Client: The target is a PRC-barrel domain-containing protein: MTFFSELRGLPVLTVTDAAELGEVRSLTVDAASGTVTHLRVRGRRPRRETVLPWAAVHAVGPDAVLVRSADPADPAPPPHDPVDRRVLTDAGDERGTVRDLAFDPGTGRMRSVVTTLGEIPADRLLGLGDHALMIRAG

The starting antibody Fv, with heavy (HC) and light (LC) chains each numbered sequentially, is: VH: QVQLVQSGAEVKKPGASVKVSCKASGYTFTTDINNWVRQAPGQGLEWMGEILFNLGEAYYDEKFQGRVTMTRDTSISTAYMELSRLRSDDTAVYYCARIFLEDLTLKIYWGQGTTVTVSS VL: DIQMTQSPSFLSASVGDRVTITCRASQSIDNKLAWYQQKPEKAPKRLIYKASTLDSGVPSRFSGSGSGTEFTLTISSLQPEDFATYYCQQETYDSTTFGQGTKLEIK

Modelled complex:
């Protein structure tokens, strides 16, 4: 179990040649399946974002993320990052703003989403659009 | 035990160069960043630059760009810092510090420091 | 080109006191800040990194807080061995800068 806030800003290094790719910028999720699908990496200079499939992650530690390969995802998915998104129920109620997410770094399975109004289990997630994270009411 | 051992004190004249070494022992690391920091008498700490030990790529603070060269020899686990065109205000203790990853945790070790005195 | 300003530059305190040292960055550095302790004629020793993570072997009376531009080192109950000079250091991806230092002396 780890929180995205614990990964944000950590250096991302390759296992083969210890090359520094950059640092963790954000995660891409599939809200409907409740999984973290990609790691988004900010390069050393004001350079391009590198998007890696989560399967490329070798290890997640307290101070670094190790990856097996620097090969970017092709095609790169849209940046479905839940952080800072509004939370809306399928009944139209607002349930705050996403602050963090908890997930298993070994499998990529989400446990929950942390919002300004409380923690929401991942099995309540319906989808993530451009403006909101949709959850089941109740 | 991890140890960083630096070369001995140096006395130099203005205009000369100095090369300080920093040898690591007691471990082998997969990732390693060697930093150089100096401290003039009675002053604070001043970062000079770093070298990525495995890749040999160096990055320097603007203040030292053009006068400093950082290199390494991986076969003897030794990093080097050379400062050229020395001035009296380069008199300082020069420290190496190694940042490395052990069990996915960032560790830092410091050498004992090398006193460089620049006087005419 | 990030400037780090510590306050106070000098602090006098007694054993058992609670002490707070502040470090301000000229622009946001997120949580990329370390605190160092240095005793005379010794190399610096890292106390805290990532703003609030206590380094191994560092006593729990040391704590760090803050993010963005304002950061604080707190010593909850001073011990005789804590009298030293303290430095903050920003460790952003492209550069690093030390604050000017805070000398902590016995009152």
């Amino acid at each position: 179990m780890t929180f995205f806030s614990e990964l944000r800003g950590l250096p991302v290094l390759t296992v083969t040649d210890a090359a520094e790719l950059g640092e963790v910028r954000s995660l891409t999720v599939d809200a409907a399946s409740g999984t973290v699908t990609h790691l988004r990496v900010r390069g050393r200079r004001p350079r391009r974002e590198t998007v890696l499939p989560w399967a490329a992650v070798h290890a997640v530690g307290p101070d670094a993320v190790l990856v097996r390969s620097a090969d970017p995802a092709d095609p790169a998915p849209p940046p479905h990052d839940p952080v800072d998104r509004r939370v809306l129920t399928d009944a139209g109620d607002e349930r705050g703003t996403v602050r963090d997410l908890a997930f298993d770094p070994g499998t990529g399975r989400m446990r929950s989403v942390v919002t300004t109004l409380g923690e929401i289990p991942a099995d309540r997630l319906l989808g993530l659009g451009d403006h909101a994270l949709m959850i089941r009411a109740g | 035990q991890v140890q960083l051992v630096q070369s001995g004190a140096e006395v130099k004249k203005p205009g000369a160069s100095v090369k300080v070494s920093c040898k690591a022992s007691g471990y082998t690391f997969t990732t390693d960043i060697n930093n150089w920091v100096r401290q003039a008498p009675g002053q604070g700490l001043e970062w000079m630059g770093e070298i990525l030990f495995n890749l040999g790529e160096a990055y320097y603070d603007e203040k030292f760009q053009g006068r400093v060269t950082m290199t390494r020899d991986t076969s003897i686990s030794t990093a080097y810092m050379e400062l050229s065109r020395l001035r009296s205000d380069d008199t300082a203790v020069y420290y190496c510090a190694r940042i490395f990853l052990e069990d996915l945790t960032l560790k830092i070790y410091w050498g004992q420091g090398t006193t460089v005195t620049v006087s005419s | 080109d990030i400037q780090m300003t510590q306050s106070p530059s000098f602090l006098s305190a007694s054993v058992g006191d609670r002490v707070t040292i502040t470090c301000r960055a000229s622009q946001s550095i997120d949580n990329k800040l370390a605190w160092y302790q240095q005793k005379p004629e010794k190399a610096p020793k890292r106390l805290i990194y990532k703003a609030s993570t206590l380094d191994s072997g560092v006593p729990s009376r040391f704590s760090g807080s803050g993010s963005g531009t304002e950061f604080t080192l707190t010593i909850s109950s001073l011990q005789p061995e804590d009298f030293a000079t303290y430095y903050c250091q920003q460790e952003t991806y492209d550069s690093t800068t030390f604050g000017q230092g805070t000398k902590l002396e016995i009152k």

Consultant: Nothing here is measured; all structures and effects on binding are computed predictions.

Client: HC L104 rests against target A59, G61 and L66 and has a backbone-to-backbone hydrogen bond with D63. Should I prioritize HC L104F when choosing which binders to make?

Consultant: No, deprioritize it; predicted binding falls sharply. No reliable bound arrangement emerges, so contacts cannot explain the drop. The starting design remains the incumbent, the best so far.

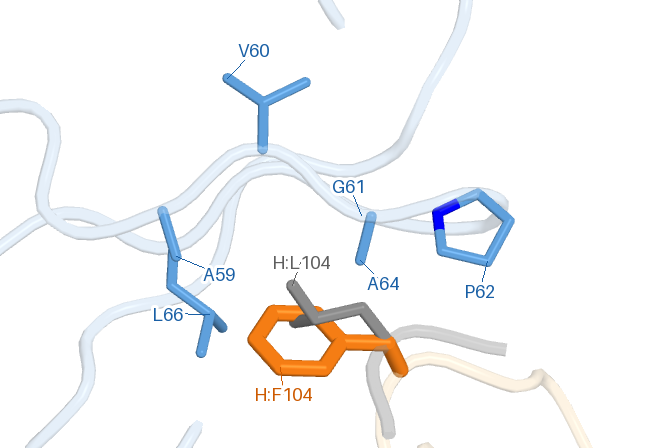
HC L104F is shown with the old side chain gray, the new one orange, and target residues including A59, G61 and L66 blue. Each close-up shows one of several predicted models, with close polar atoms joined by dashes; a bond that most other predictions lack is treated as absent in the text.

Client: LC D30 only grazes target R8. What's the effect of LC D30Y on binding?

Consultant: Positive, by prediction. The tyrosine lies against target R8 and hydrogen-bonds to the backbone of S5, although HC L104 loses contact with target A59. The ring probably offers the arginine a broad surface while carrying a hydroxyl farther than aspartate can reach. LC D30Y joins the incumbent.

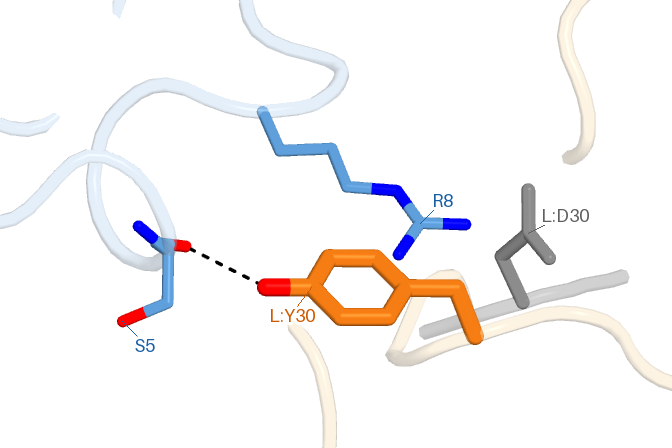
LC D30Y appears beside target S5 and R8.

Client: HC T105 skims target P62 and D63, while LC Y93 lies across target E20, G22, E23, G43 and R44. Tell me if HC T105S with LC Y93W compromises binding.

Consultant: Yes, predicted binding is compromised. The serine stays peripheral. The tryptophan trades target G43 for P11, hydrogen-bonds to E23 and bonds to R44 through its own backbone, while HC L55 picks up target A19. These contacts don't explain the loss, and neither mutation can be blamed alone.

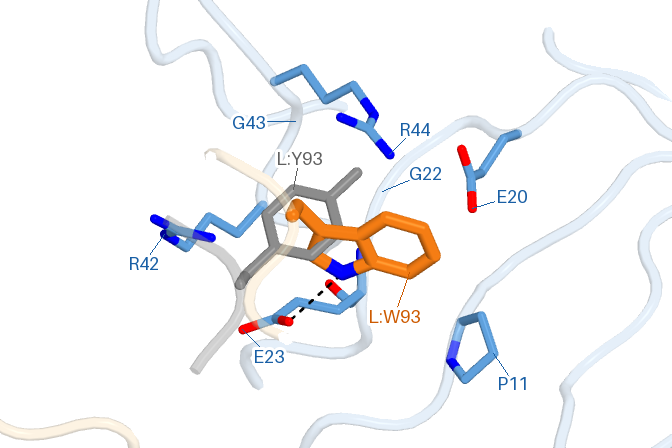
LC Y93W is shown among target P11, E20, E23 and R44.

Client: LC K50 forms a salt bridge with target D63 and hydrogen-bonds to the backbone of P62. Suppose someone swaps in LC K50I, plus LC Y93L on the patch around target G22 and R44. Would that be an upgrade?

Consultant: No, a predicted downgrade. The leucine still covers much of that patch, but the isoleucine only brushes target L10, P62 and D63. Removing a positive partner from the aspartate is a plausible cost, though this trial doesn't isolate it.

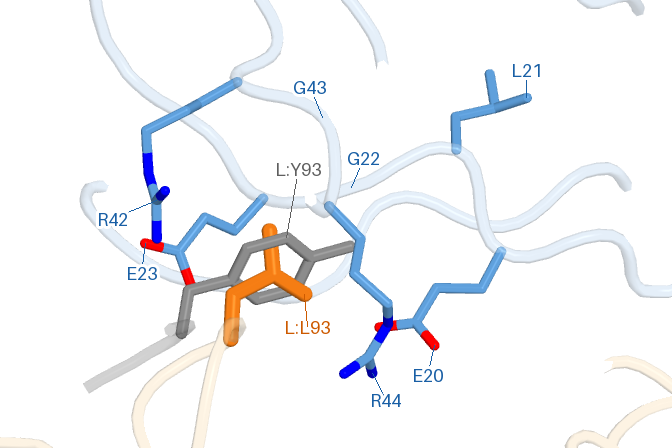
LC Y93L is drawn with target G22, E23, R42, G43 and R44.

Client: LC Y93 touches target E23 and R44, among others, and LC D94 forms a salt bridge with target R42. Should I prioritize LC Y93E with LC D94W?

Consultant: No, deprioritize the pair; modelled binding falls. The glutamate pairs with target R42 and R47 but sits near the negatively charged E23. The tryptophan leans on target R47, giving up the aspartate's salt bridge. Charge repulsion may outweigh the gains, which include HC Y59 meeting target R45 and LC K32 settling against target G9.

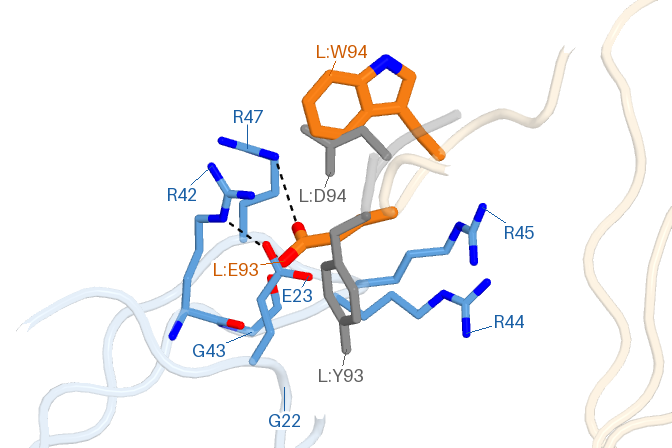
LC Y93E and LC D94W appear with target E23, R42, R44 and R47.

Client: LC Y30 holds target R8 and the backbone of S5. What does LC Y30Q do to binding?

Consultant: Negative, the predictions say. Glutamine keeps no lasting contact with the target. It can form hydrogen bonds, but its flexible chain apparently cannot replace a flat ring against the arginine.

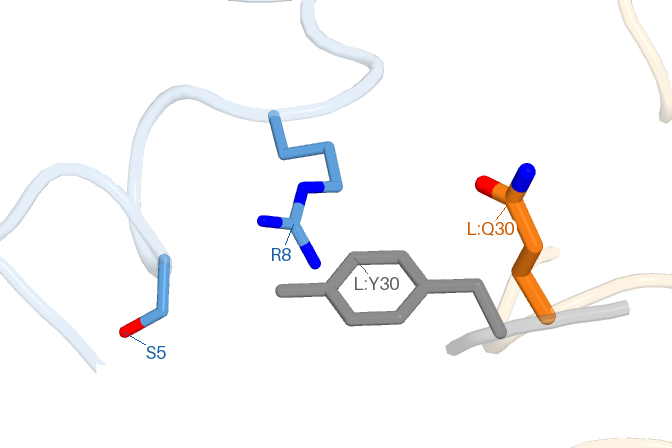
LC Y30Q is shown near target S5 and R8.

Client: HC N54 just reaches target A18, and HC Y59 rests on target R44. Tell me if HC N54M with HC Y59S compromises binding.

Consultant: Yes, computed binding suffers. The methionine finds no stable partner, and the serine touches and hydrogen-bonds to target R45 instead of R44. LC Y93 gains a hydrogen bond to the target R44 backbone, and LC D94 a salt bridge with target R47. Losing the ring over R44 may cost more than these return, but the mutations aren't separated.

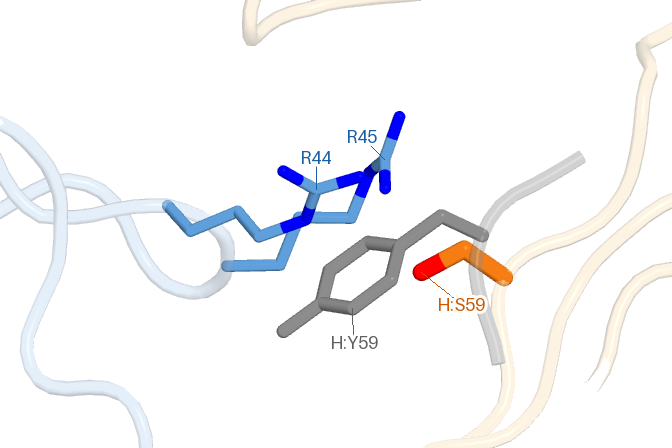
HC Y59S is drawn beside target R44 and R45.

Client: HC T31 grazes target A18, and HC T105 grazes target P62 and D63. Would swapping in HC T31L and HC T105I be an upgrade?

Consultant: Yes, a predicted upgrade, and both enter the incumbent. The leucine settles against target L13, the isoleucine remains at the margin, and HC L52 gains contact with target R44. Hydrophobic contact between the leucines is a likely contributor, though the credit belongs to the pair of mutations.

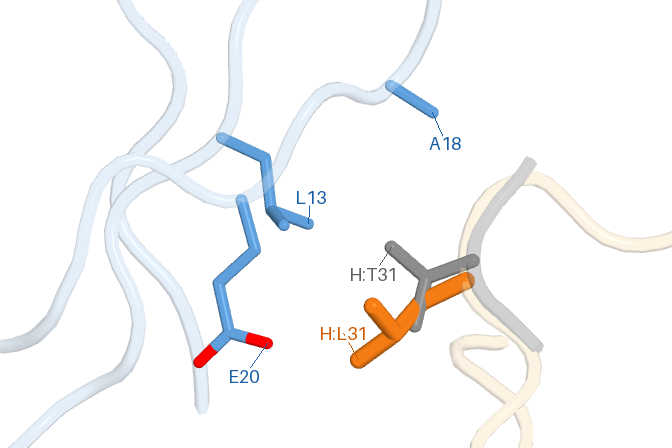
HC T31L appears with target L13, A18 and E20.

Client: LC Y49, a framework residue, presses against target D63 and hydrogen-bonds to it. Should I prioritize LC Y49P?

Consultant: No, deprioritize it; expected binding falls steeply. Proline makes no sustained target contact, and LC Y30 loses its bond to target S5. Losing the tyrosine's hold on the aspartate probably matters, and proline may also distort the framework backbone.

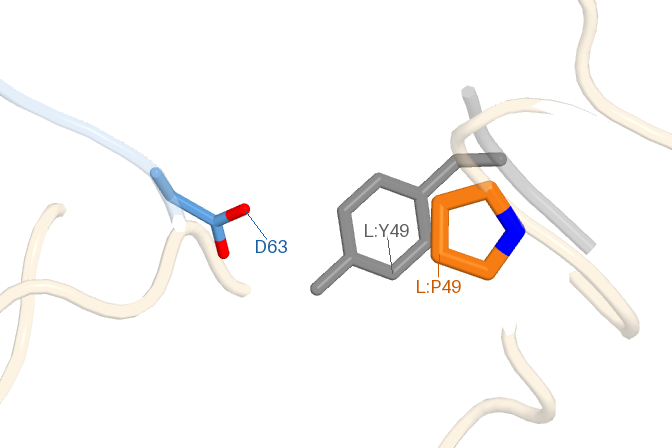
LC Y49P is shown next to target D63.

Client: What's the effect of LC Y30T, replacing the tyrosine that engages target S5 and R8?

Consultant: Strongly negative, as modelled. Threonine has no persistent target contact, and target R45 loses LC D94 while gaining HC Y59. The short, branched side chain probably cannot span the gap that tyrosine crosses.

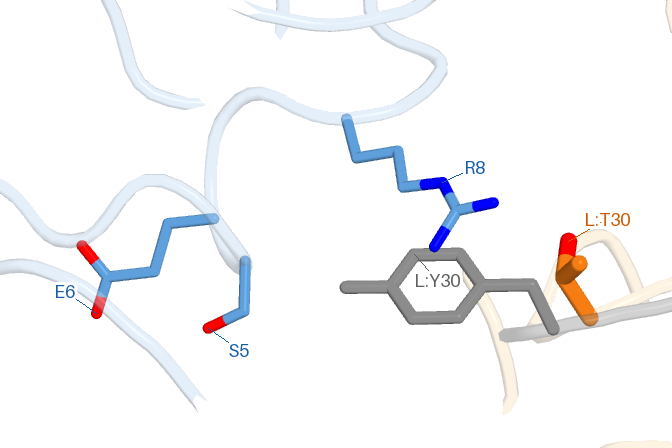
LC Y30T is drawn with target S5, E6 and R8.

Client: In the incumbent, HC L104 contacts target G61, D63 and L66, and LC Y30 contacts target S5 and R8. LC Y93 covers its patch and hydrogen-bonds to target E20 and the R44 backbone, while LC D94 engages target R42 and R45. Tell me if HC L104H with LC Y30E, Y93W and D94W compromises binding.

Consultant: Yes, predicted binding is severely compromised. The complex is too uncertain to read contacts from. Changing several contact points together may be too disruptive, but no single cause can be assigned.

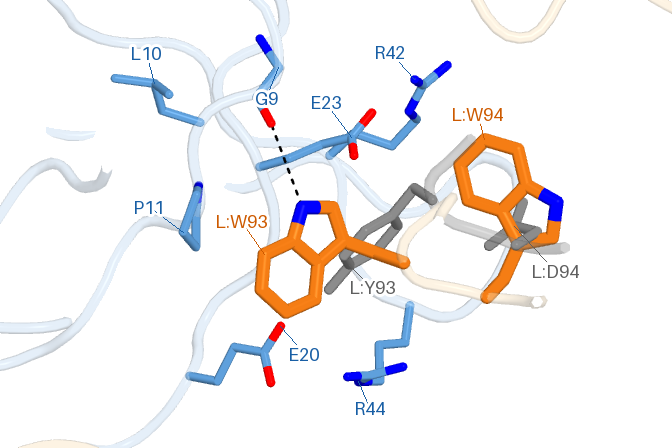
LC Y93W and LC D94W appear with target P11, E20, E23, R42 and R44.

Client: Suppose someone swaps in LC Y30E and LC Y93L, replacing the tyrosines against target R8 and R44 respectively. Is that an upgrade?

Consultant: No, a computed downgrade. The glutamate gives up target S5 and R8 and lands near E23, where like charges probably repel. The leucine keeps much of its patch but loses the hydrogen bond to target E20, and HC L106 leaves target P11. Either mutation could contribute.

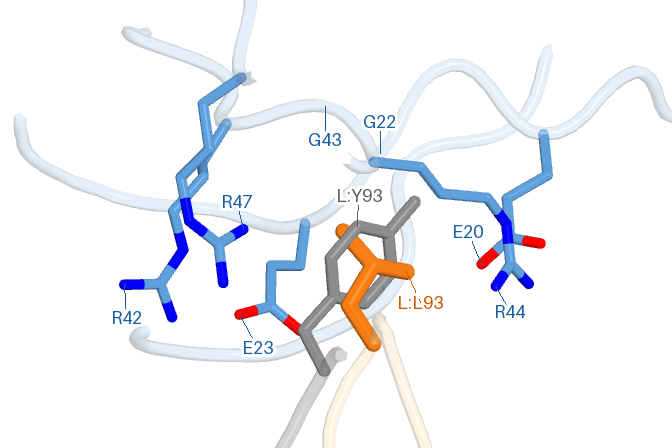
LC Y93L is shown among target E20, E23, R42, G43 and R44.

Client: HC T30 brushes target A18. LC K32 hydrogen-bonds to the target G9 backbone and forms a salt bridge with E23. LC Y49 holds target D63, and LC Y93 bonds to target E20 and R44. Should I prioritize HC T30W with LC K32T, Y49N and Y93E?

Consultant: No, deprioritize the set; predicted binding falls a long way. No trustworthy complex emerges. Removing a lysine and adding a glutamate near target E23 could be unfavorable, but that is only chemical inference.

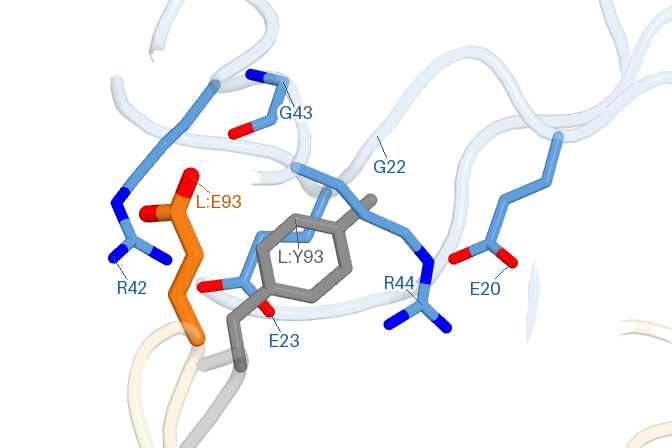
LC Y93E is laid onto the earlier design's pose beside target E20, E23, R42 and R44.

Client: HC T30 and HC I105 only skim the target, at A18 and at P62 and D63 respectively. LC Y30 bonds to target S5, and LC Y49 to target D63. What's the effect of HC T30N and I105L with LC Y30F and Y49L?

Consultant: Negative, by a large predicted margin. HC N30 and HC L105 settle against target A18 and P62 respectively, and HC L104 regains target A59, while HC L52 leaves target R44. LC F30 keeps target R8 without bonding to S5, and LC L49 scarcely reaches target D63. The lost tyrosine hydrogen bonds are plausible causes, though neither is isolated.

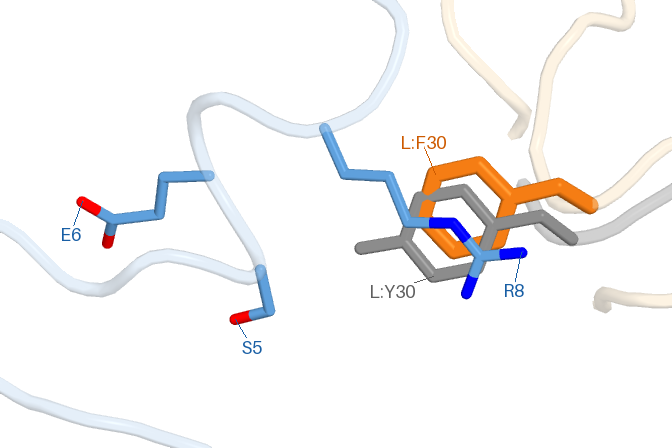
LC Y30F appears beside target S5, E6 and R8.

Client: HC L106 touches target P11 and D63, bonding to the latter through its own backbone, and LC Y49 holds that same aspartate. Tell me if HC L106K with LC Y49K compromises binding.

Consultant: Yes, badly, according to the predictions. HC K106 keeps the leucine's contacts, and LC K49 forms a salt bridge with target D63. Elsewhere, LC Y30 loses its bond to target S5, and contacts shift around target A18, R45 and R47. Opposite charge may not replace the tyrosine's fit, particularly since partly burying lysines means stripping away their water.

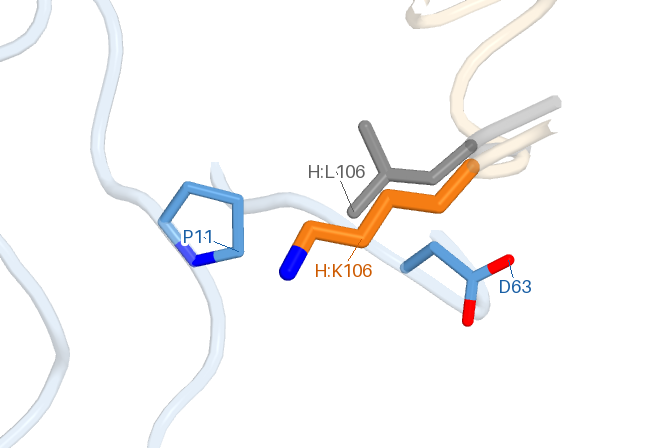
HC L106K is drawn with target P11 and D63.

Client: HC T30 grazes target A18, HC L52 rests on target R44, HC L104 meets target G61, D63 and L66, and LC Y93 bonds to target E20 and R44. Would HC T30L, L52Y and L104F with LC Y93I be an upgrade?

Consultant: Yes, a predicted upgrade, and all four are carried forward. HC L30 lies against target A18 and L66, and HC Y52 hydrogen-bonds to target E20 and R44. HC F104 covers target A59, G61 and L66, keeping the backbone bond to D63. LC I93 sits on target G22, E23, G43 and R44, bonding to R44 through its own backbone.

HC Y52 may compensate for the bond to target E20 that LC Y93 supplied. HC L104F fares far worse alone in the starting design, so its effect either depends on its neighbors or is outweighed here.

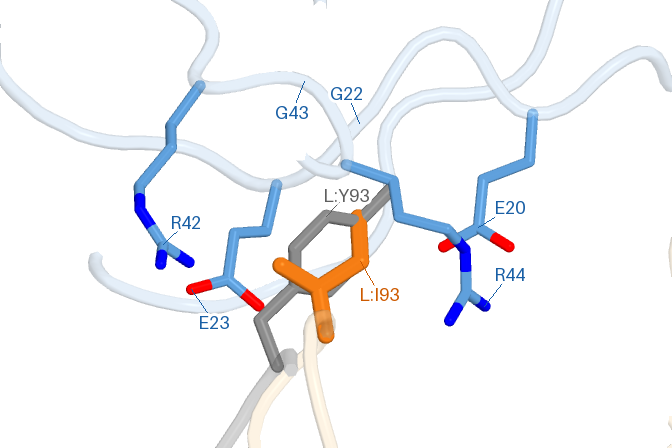
LC Y93I is shown among target G22, E23, G43 and R44.

Client: Which design is best overall?

Consultant: This incumbent, with a confidently modelled interface and far better predicted binding than the start. It carries HC T30L, T31L, L52Y, L104F and T105I, plus LC D30Y and Y93I: VH: QVQLVQSGAEVKKPGASVKVSCKASGYTFLLDINNWVRQAPGQGLEWMGEIYFNLGEAYYDEKFQGRVTMTRDTSISTAYMELSRLRSDDTAVYYCARIFLEDFILKIYWGQGTTVTVSS VL: DIQMTQSPSFLSASVGDRVTITCRASQSIYNKLAWYQQKPEKAPKRLIYKASTLDSGVPSRFSGSGSGTEFTLTISSLQPEDFATYYCQQETIDSTTFGQGTKLEIK

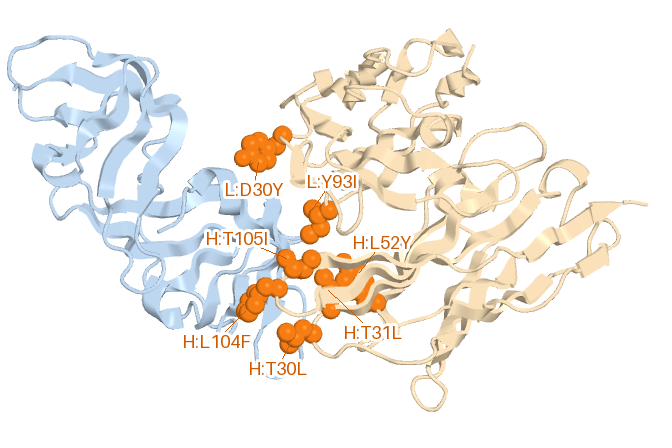
The whole final complex shows the target pale blue, the binder pale orange and side chains that differ from the start as orange spheres.

Client: What does this target want from a binder?

Consultant: The predictions most clearly favor tyrosine at LC 30, against target S5 and R8, and at LC 49, against target D63. Support for the rest comes from combined mutations and modelled contacts. These favor hydrophobic side chains at HC 30, 31 and 104 around target L13, A18, A59 and L66, with HC Y52 and Y59 at target R44. They also favor keeping the charge pairs: LC K32 with target E23, LC K50 with target D63, LC D94 with target R42 and R45, and HC E50 with target R44. LC 93 accommodates tyrosine or, in the final combination, isoleucine.

The predictions argue against replacing the LC 30 and 49 tyrosines, placing acidic side chains near target E23, or assuming that a new salt bridge repays the loss of a well-fitted ring.